Side-chain replacements in an antibody Fv modelled against HypA

The target was the hydrogenase maturation factor HypA from a Clostridiales bacterium: MHEASLANRFVQATLEEAAACGAGRVRAAGARIGELHGVIDRHLAGFYEAMTRGTIAEGARLVIERVAATSVCPECGSLVRGRPHFRRCPECGRAGLETVTGLEMELAWIEVE

The starting Fv, numbered sequentially along each chain, was: VH: QVQLQQSGPGLVKPSGTLSLTCAVSGASSIKGYFWSWVRQSPGRGLEWIGGIVYNGFTLYSPSLKSRVTMSVDQPKNQFSLHLTSVTAADTAVYYCARDDLGLDYWGQGTLVTVSS VL: DIQLTQSPSSLSVSVGDRVTITCRASQAIGYALAWYQQKPGKAPKLLLYAASILQSGVPSRFSGSGSGTDFTLTISSLQPEDFATYYCQHLDMFGFFGGGTKVEIK

In silico complex, binder last:
Amino acid sequence: MHEASLANRFVQATLEEAAACGAGRVRAAGARIGELHGVIDRHLAGFYEAMTRGTIAEGARLVIERVAATSVCPECGSLVRGRPHFRRCPECGRAGLETVTGLEMELAWIEVE
Amino acid sequence: QVQLQQSGPGLVKPSGTLSLTCAVSGASSIKGYFWSWVRQSPGRGLEWIGGIVYNGFTLYSPSLKSRVTMSVDQPKNQFSLHLTSVTAADTAVYYCARDDLGLDYWGQGTLVTVSS
Amino acid sequence: DIQLTQSPSSLSVSVGDRVTITCRASQAIGYALAWYQQKPGKAPKLLLYAASILQSGVPSRFSGSGSGTDFTLTISSLQPEDFATYYCQHLDMFGFFGGGTKVEIK
Repeated sequence: MHEASLANRFVQATLEEAAACGAGRVRAAGARIGELHGVIDRHLAGFYEAMTRGTIAEGARLVIERVAATSVCPECGSLVRGRPHFRRCPECGRAGLETVTGLEMELAWIEVE
Repeated sequence: QVQLQQSGPGLVKPSGTLSLTCAVSGASSIKGYFWSWVRQSPGRGLEWIGGIVYNGFTLYSPSLKSRVTMSVDQPKNQFSLHLTSVTAADTAVYYCARDDLGLDYWGQGTLVTVSS
Repeated sequence: DIQLTQSPSSLSVSVGDRVTITCRASQAIGYALAWYQQKPGKAPKLLLYAASILQSGVPSRFSGSGSGTDFTLTISSLQPEDFATYYCQHLDMFGFFGGGTKVEIK
């Protein structure tokens, strides 16, 4: 299950970061998630909420920052929005754009008490 | 490199319990992933059964939820499937798999036959 | 529950052919779809996730497209090792699979 595996990774990262700073409770965590992964935000947040029960992160909000996909043309260096498989460079017409953003999966911050 | 090695009996009597274990090697921990069981039969094709994370959180297929349980043994880096009240319809090849951005590593498969 | 319908159920093709396989979801699923290849006696192998993103080590002749309800897997020039059965999977909560498409030698 894609969202459940991601939620578990964010819960582990949350608890590890909280332990590193000596926190007794986590109120929220921020996740940066690229749009190319196809994650449904409410499913990810639901799993996060369920998996934090009984931990110092119980009840913490998962704040999801969706990162838009962008690509670069290897010929001319132009940046292009969207999935690289379906777009040609608007400057030179070459297919085969290389992904720059849209594959992010990182815990960006936690908010503790 | 991650490797998944399955073990468990290949023959189970009707009304009995199917029990399989998957050992994870090549990684330092089973944390960070969802660990799934999938089965395959001629009549049903591929069917996701459910999965578990290291801390005991489980998610089960609605059609099997009443008969399935899963567990993790963190020290042994293993996870297990138990399916109760089996019938001939549960005869299938059972796979364990790591669920990351899809099911990217699979066990070798175990044919489990439900027969008298 | 979301149903995935693959078509065709089988096809006979030659080495070098362009092969297109479709997967249709009963409801919109965004990009939440994976494709797998399975050879007889072996576990499935992940080819693509998020509809179009190639798994590491998968040849570039494989590509995926689509979003919402209609998805395709394309093999641009079929190789001898590509004769196999292909499955789509919904990457949502319960991970439902399509019924498979068998690609066999003509």

All structures and effects on binding were computed, not measured, and reflect how a predictive model judged the interface.

The first trial changed VH leucine 59 to asparagine, VH aspartate 99 to tyrosine and VL leucine 91 to phenylalanine, and scored below the starting design, which remained the incumbent. VH Leu59 had rested on target Phe47, while VH Asp99 and VL Leu91 lay by target Met1. The variant could not be placed reliably, perhaps because aromatic rings crowded Met1 or Phe47 lost a nonpolar partner.

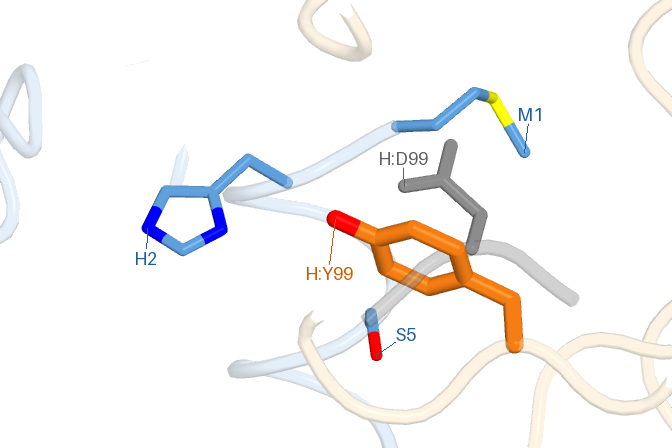
VH aspartate 99 to tyrosine near target Met1, His2 and Ser5, with the old side chain gray, the new one orange and target residues blue. Throughout, dashed lines are the polar contacts of just the one model drawn; the text goes by what most predictions agree on, which may be fewer bonds.

The second trial changed VH glycine 32 to isoleucine, VH serine 36 to glycine and VL phenylalanine 94 to tyrosine, and came out level with the incumbent. VH Ile32 packed on target Arg9 and made a backbone hydrogen bond to Asn8, both only grazed by glycine. The other two positions lost their faint contact with target Met1, and nothing was retained.

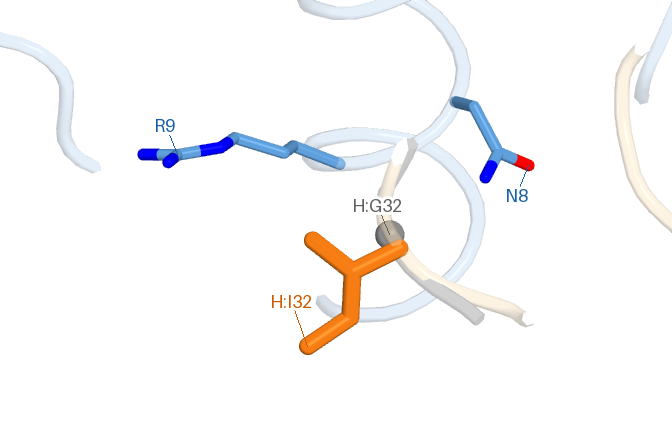
VH glycine 32 to isoleucine, with target Asn8 and Arg9.

Changing VH aspartate 100 to valine and VL tyrosine 31 to arginine left the third trial behind in the prediction. VH Asp100 had formed a salt bridge with target Arg9, and VL Tyr31 had lain against target Arg83. No dependable complex emerged, plausibly because one arginine lost its counter-charge and the other faced a like charge.

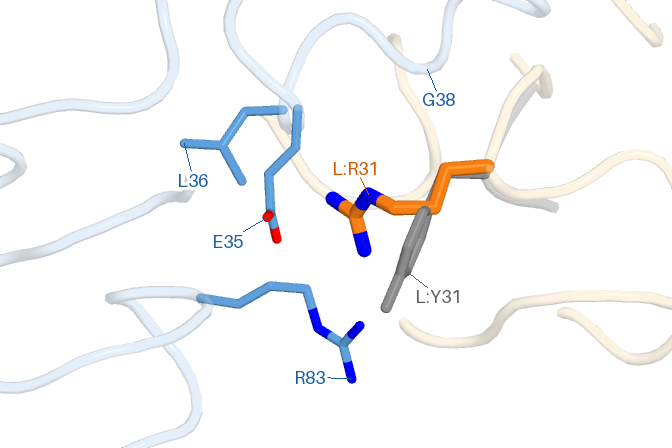
VL tyrosine 31 to arginine, with target Glu35, Leu36, Gly38 and Arg83.

The fourth trial, VH leucine 59 to aspartate alone, scored below the incumbent. The packing on target Phe47 gave way to an uncertain binding mode. Together with the earlier asparagine, this suggested that a polar group poorly replaces leucine beside that ring.

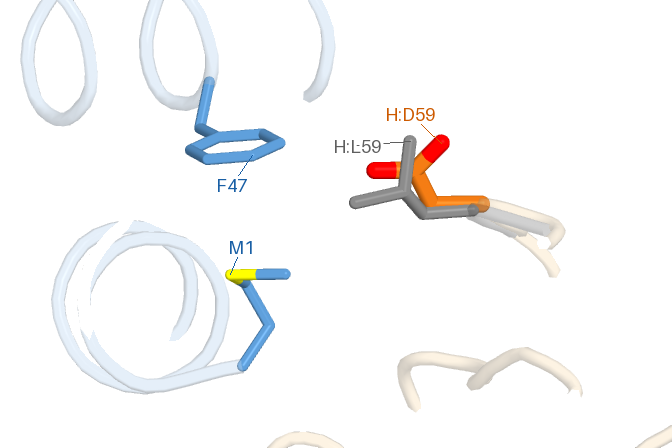
VH leucine 59 to aspartate, overlaid on the earlier pose, with target Met1 and Phe47.

In the fifth trial, VH phenylalanine 57 to proline with VH aspartate 100 to phenylalanine also came out behind. VH Phe57, in CDR-H2, had covered target Phe47, Ala50 and Met51, a nonpolar patch well suited to a ring. Both that ring and the charge facing target Arg9 were removed, and either loss could explain why no pose was convincing.

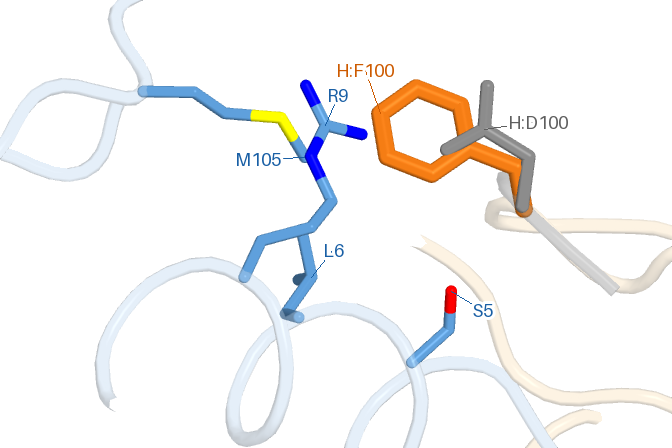
VH aspartate 100 to phenylalanine, overlaid on the earlier pose, with target Ser5, Leu6, Arg9 and Met105.

The sixth trial paired VH lysine 31 to aspartate with VH phenylalanine 57 to proline and scored below the incumbent. Placement was again unreliable. Since VH Lys31 had only brushed target Asn8 and Gln12, the proline was the likelier cause, though it was not tested alone.

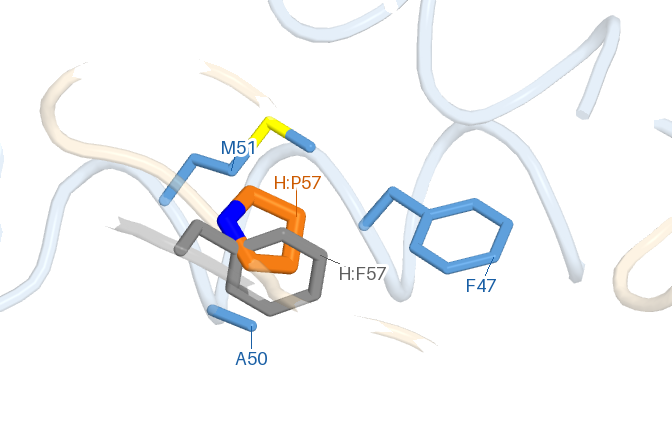
VH phenylalanine 57 to proline, overlaid on the earlier pose, with target Phe47, Ala50 and Met51.

The seventh trial, VH glycine 32 to leucine alone, scored above the incumbent and replaced it. The new CDR-H1 side chain packed on target Gln12, and VH Lys31 gained a backbone hydrogen bond to target Asn8, although VH Leu101 left target His2. Leucine probably helped by reaching helix surface that glycine left uncovered. The earlier isoleucine had not packed on Gln12, but its accompanying replacements blurred the comparison.

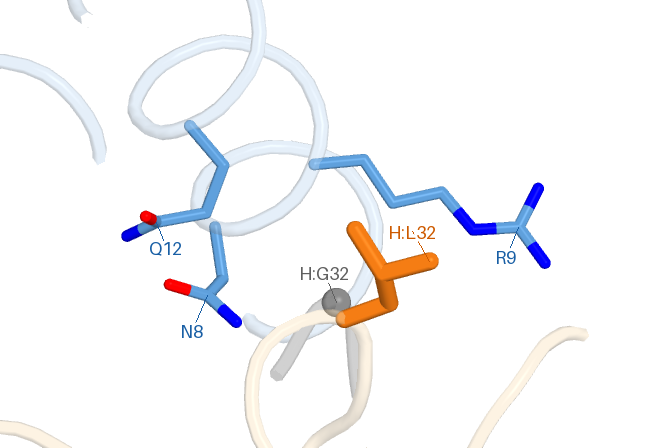
VH glycine 32 to leucine, with target Asn8, Arg9 and Gln12.

The eighth trial changed VH tyrosine 33 to aspartate, VH valine 53 to alanine and VH phenylalanine 57 to tyrosine, and fell behind in the prediction. VH Asp33 gained a salt bridge with target Arg9, and VH Tyr57 preserved the contacts of phenylalanine. However, VH Ala53 hardly reached target Asn8, on which valine had packed, and VH Tyr54 lost target Gln12. The new charge pair apparently could not offset the looser packing.

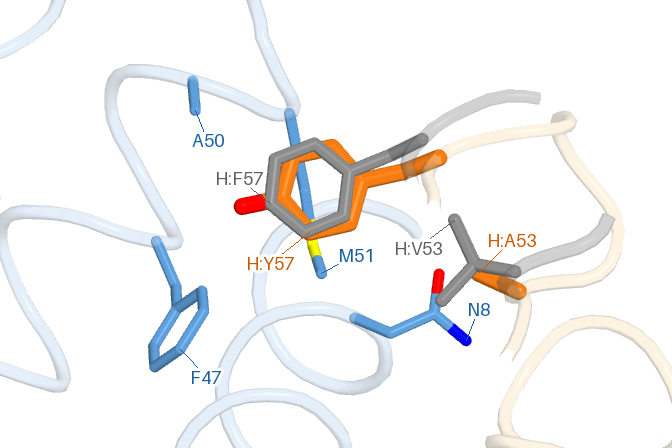
VH phenylalanine 57 to tyrosine and VH valine 53 to alanine, with target Asn8, Phe47, Ala50 and Met51.

With VH tyrosine 33 to phenylalanine and VH phenylalanine 57 to glycine, the ninth trial scored far below the incumbent. No credible pose remained. The former replacement removed only a hydroxyl from a marginal contact, so stripping the ring from target Phe47, Ala50 and Met51 was the more plausible cause.

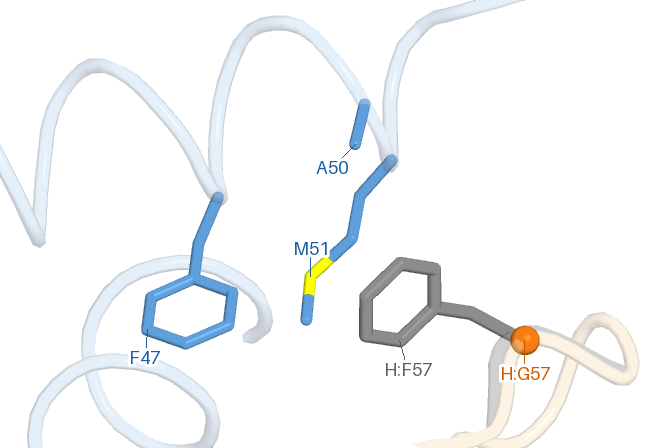
VH phenylalanine 57 to glycine, overlaid on the earlier pose, with target Phe47, Ala50 and Met51.

The tenth trial changed VH tyrosine 54 to glutamate and VH leucine 101 to glutamine, came out ahead and became the incumbent. VH Glu54 hydrogen-bonded to target Asn8, whereas tyrosine had engaged Gln12. In CDR-H3, VH Gln101 traded packing on target Leu6 and Met105 for a hydrogen bond to His37. VH Leu32 and Tyr33 also gained backbone bonds to target Arg9 and Asn8, respectively, while VH Lys31 lost its own. Well-placed polar partners seemed to suit these sites, although neither replacement could be credited alone.

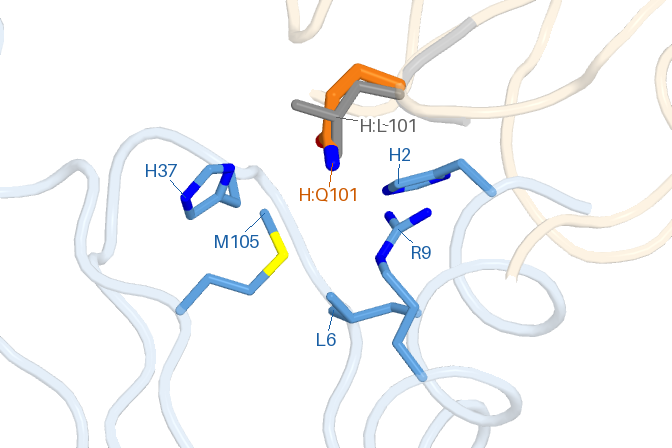
VH leucine 101 to glutamine, with target His2, Leu6, Arg9, His37 and Met105.

In the eleventh trial, VH aspartate 99 to asparagine with VL serine 52 to glycine scored on a par with the incumbent and was not kept. VH Asn99 added a hydrogen bond to the backbone of target Met1, while VL Gly52 largely gave up the contacts of serine with target His85 and Phe86. Gain and loss may have cancelled.

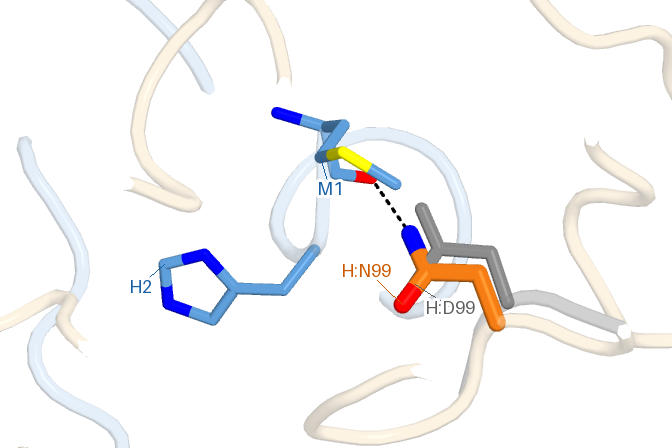
VH aspartate 99 to asparagine, with target Met1 and His2.

The twelfth trial combined VH aspartate 99 to asparagine, VL aspartate 92 to phenylalanine and VL methionine 93 to tryptophan, and scored above the incumbent, succeeding it. In CDR-L3, VL Asp92 had hydrogen-bonded to target His43 but sat near the like charge of target Glu3. Phenylalanine gave up the bond and removed that repulsion, while still packing on target Ile40 and His43. VL Trp93 kept the contacts of methionine with target Met1, His43 and Phe47 and extended to Gly46, and VH Asn99 again bonded to the Met1 backbone. Charge relief and broader packing may both have contributed.

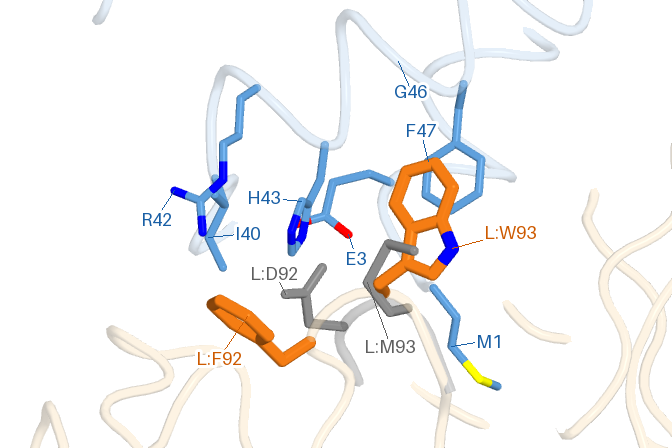
VL methionine 93 to tryptophan and VL aspartate 92 to phenylalanine, with target Met1, Glu3, Ile40, His43, Gly46 and Phe47.

VL phenylalanine 92 to valine, alone in the thirteenth trial, came out behind. Valine reached target Ile40 but not His43, and VL Trp93 lost target Gly46. Because valine is also uncharged, the ring appeared to offer useful reach as well as neutrality.

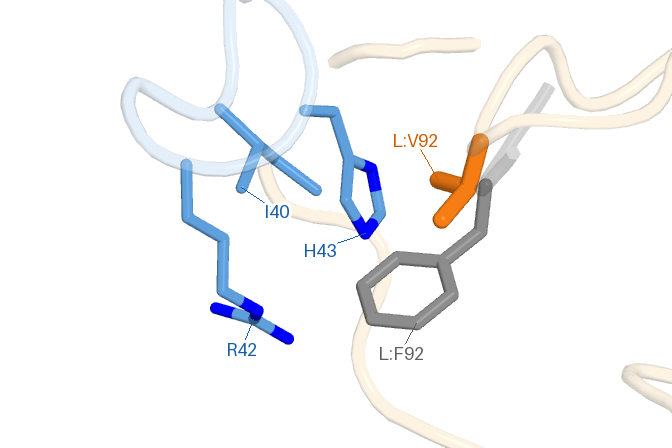
VL phenylalanine 92 to valine, with target Ile40, Arg42 and His43.

The fourteenth trial changed VH valine 53 to leucine, VL leucine 91 to valine and VL phenylalanine 94 to leucine, and scored far below the incumbent. VH Val53 had fitted against target Asn8 and Met51, while VL Leu91 had packed and made a backbone bond on target Met1, which VL Phe94 skirted. The variant had no trustworthy pose, hinting that shape mattered even among nonpolar residues, but the contacts did not single out a cause.

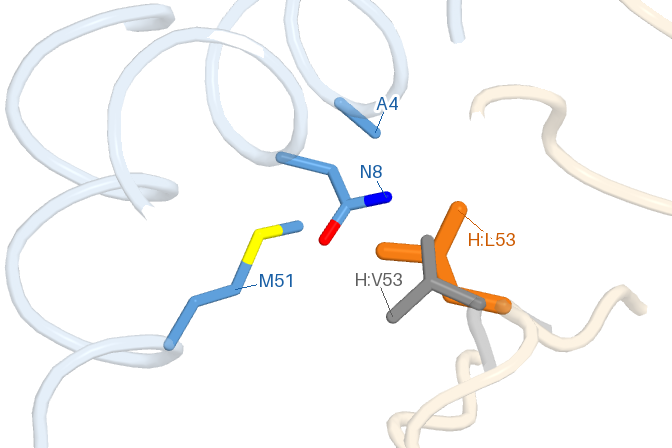
VH valine 53 to leucine, with target Ala4, Asn8 and Met51.

In the fifteenth trial, VL tyrosine 49 to valine with VL phenylalanine 92 to serine finished behind in the prediction. The framework replacement lost only a slight contact with target Leu103. VL Ser92 hydrogen-bonded to target His43 but no longer packed on it or on Ile40, again consistent with a preference for a ring.

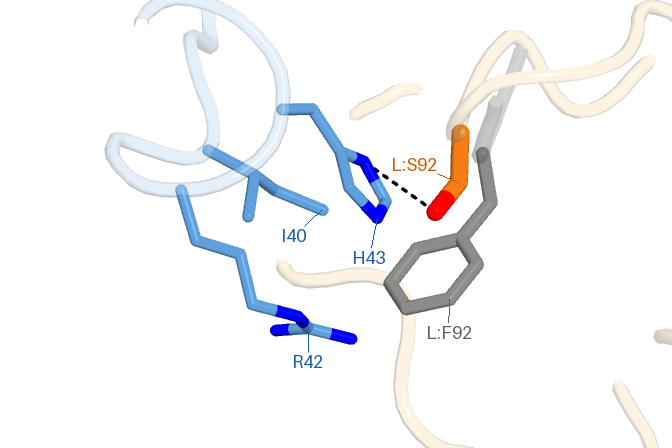
VL phenylalanine 92 to serine, with target Ile40, Arg42 and His43.

The sixteenth trial changed VH tyrosine 33 to lysine, VL serine 52 to asparagine and VL leucine 54 to methionine, and scored below the incumbent. VL Asn52 gained a hydrogen bond to target Arg83, and VL Met54 lost a marginal contact with target Arg87. VH Lys33 placed a positive charge beside target Arg9, which lost its bonds with VH Asp100 and Leu32. That repulsion probably outweighed the peripheral gain.

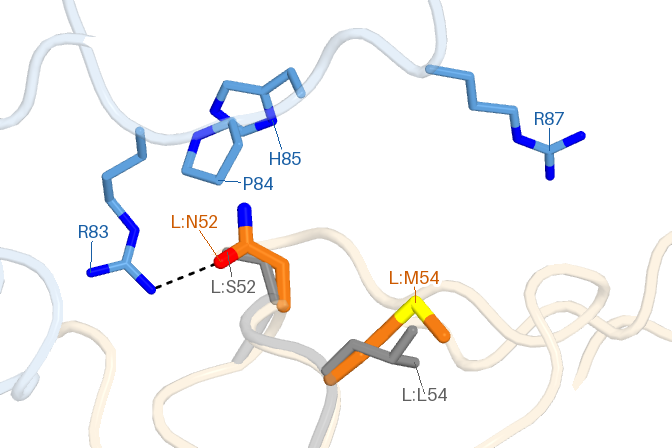
VL serine 52 to asparagine and VL leucine 54 to methionine, with target Arg83, Pro84, His85 and Arg87.

The best design was that of the twelfth trial, carrying VH Leu32, Glu54, Asn99 and Gln101 and VL Phe92 and Trp93. It scored far above the starting Fv, with a confidently predicted interface.

Its sequence was: VH: QVQLQQSGPGLVKPSGTLSLTCAVSGASSIKLYFWSWVRQSPGRGLEWIGGIVENGFTLYSPSLKSRVTMSVDQPKNQFSLHLTSVTAADTAVYYCARNDQGLDYWGQGTLVTVSS VL: DIQLTQSPSSLSVSVGDRVTITCRASQAIGYALAWYQQKPGKAPKLLLYAASILQSGVPSRFSGSGSGTDFTLTISSLQPEDFATYYCQHLFWFGFFGGGTKVEIK

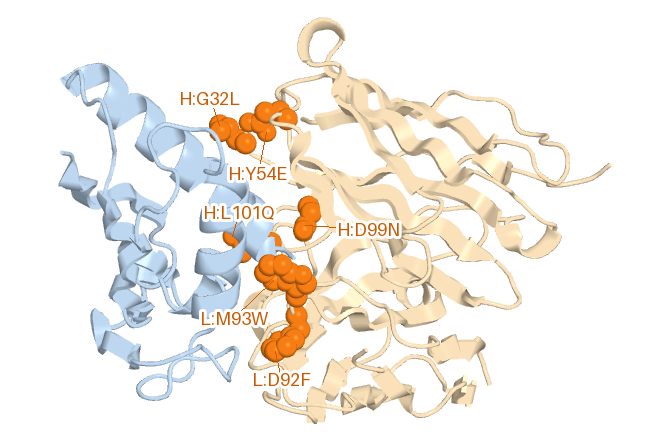
The final complex, with the target pale blue, the binder pale orange and side chains differing from the start as orange spheres.

The predictions favored nonpolar cover for the target surface from Ile40 to Met51: rings at VH 57, VL 92 and VL 93, leucine at VH 59 and valine at VH 53. Along the target's first helix, they favored leucine at VH 32 against Arg9 and Gln12, aspartate at VH 100 opposite Arg9, and VL Leu91 on Met1. The best design also had hydrogen-bonding side chains at VH 54, 99 and 101 for target Asn8, Met1 and His37, although these were never tested singly. The changes to avoid, some inferred only from combined replacements, were polar residues at VH 59, loss of the ring at VH 57 or VL 92, and like charges near target Glu3, Arg9 or Arg83.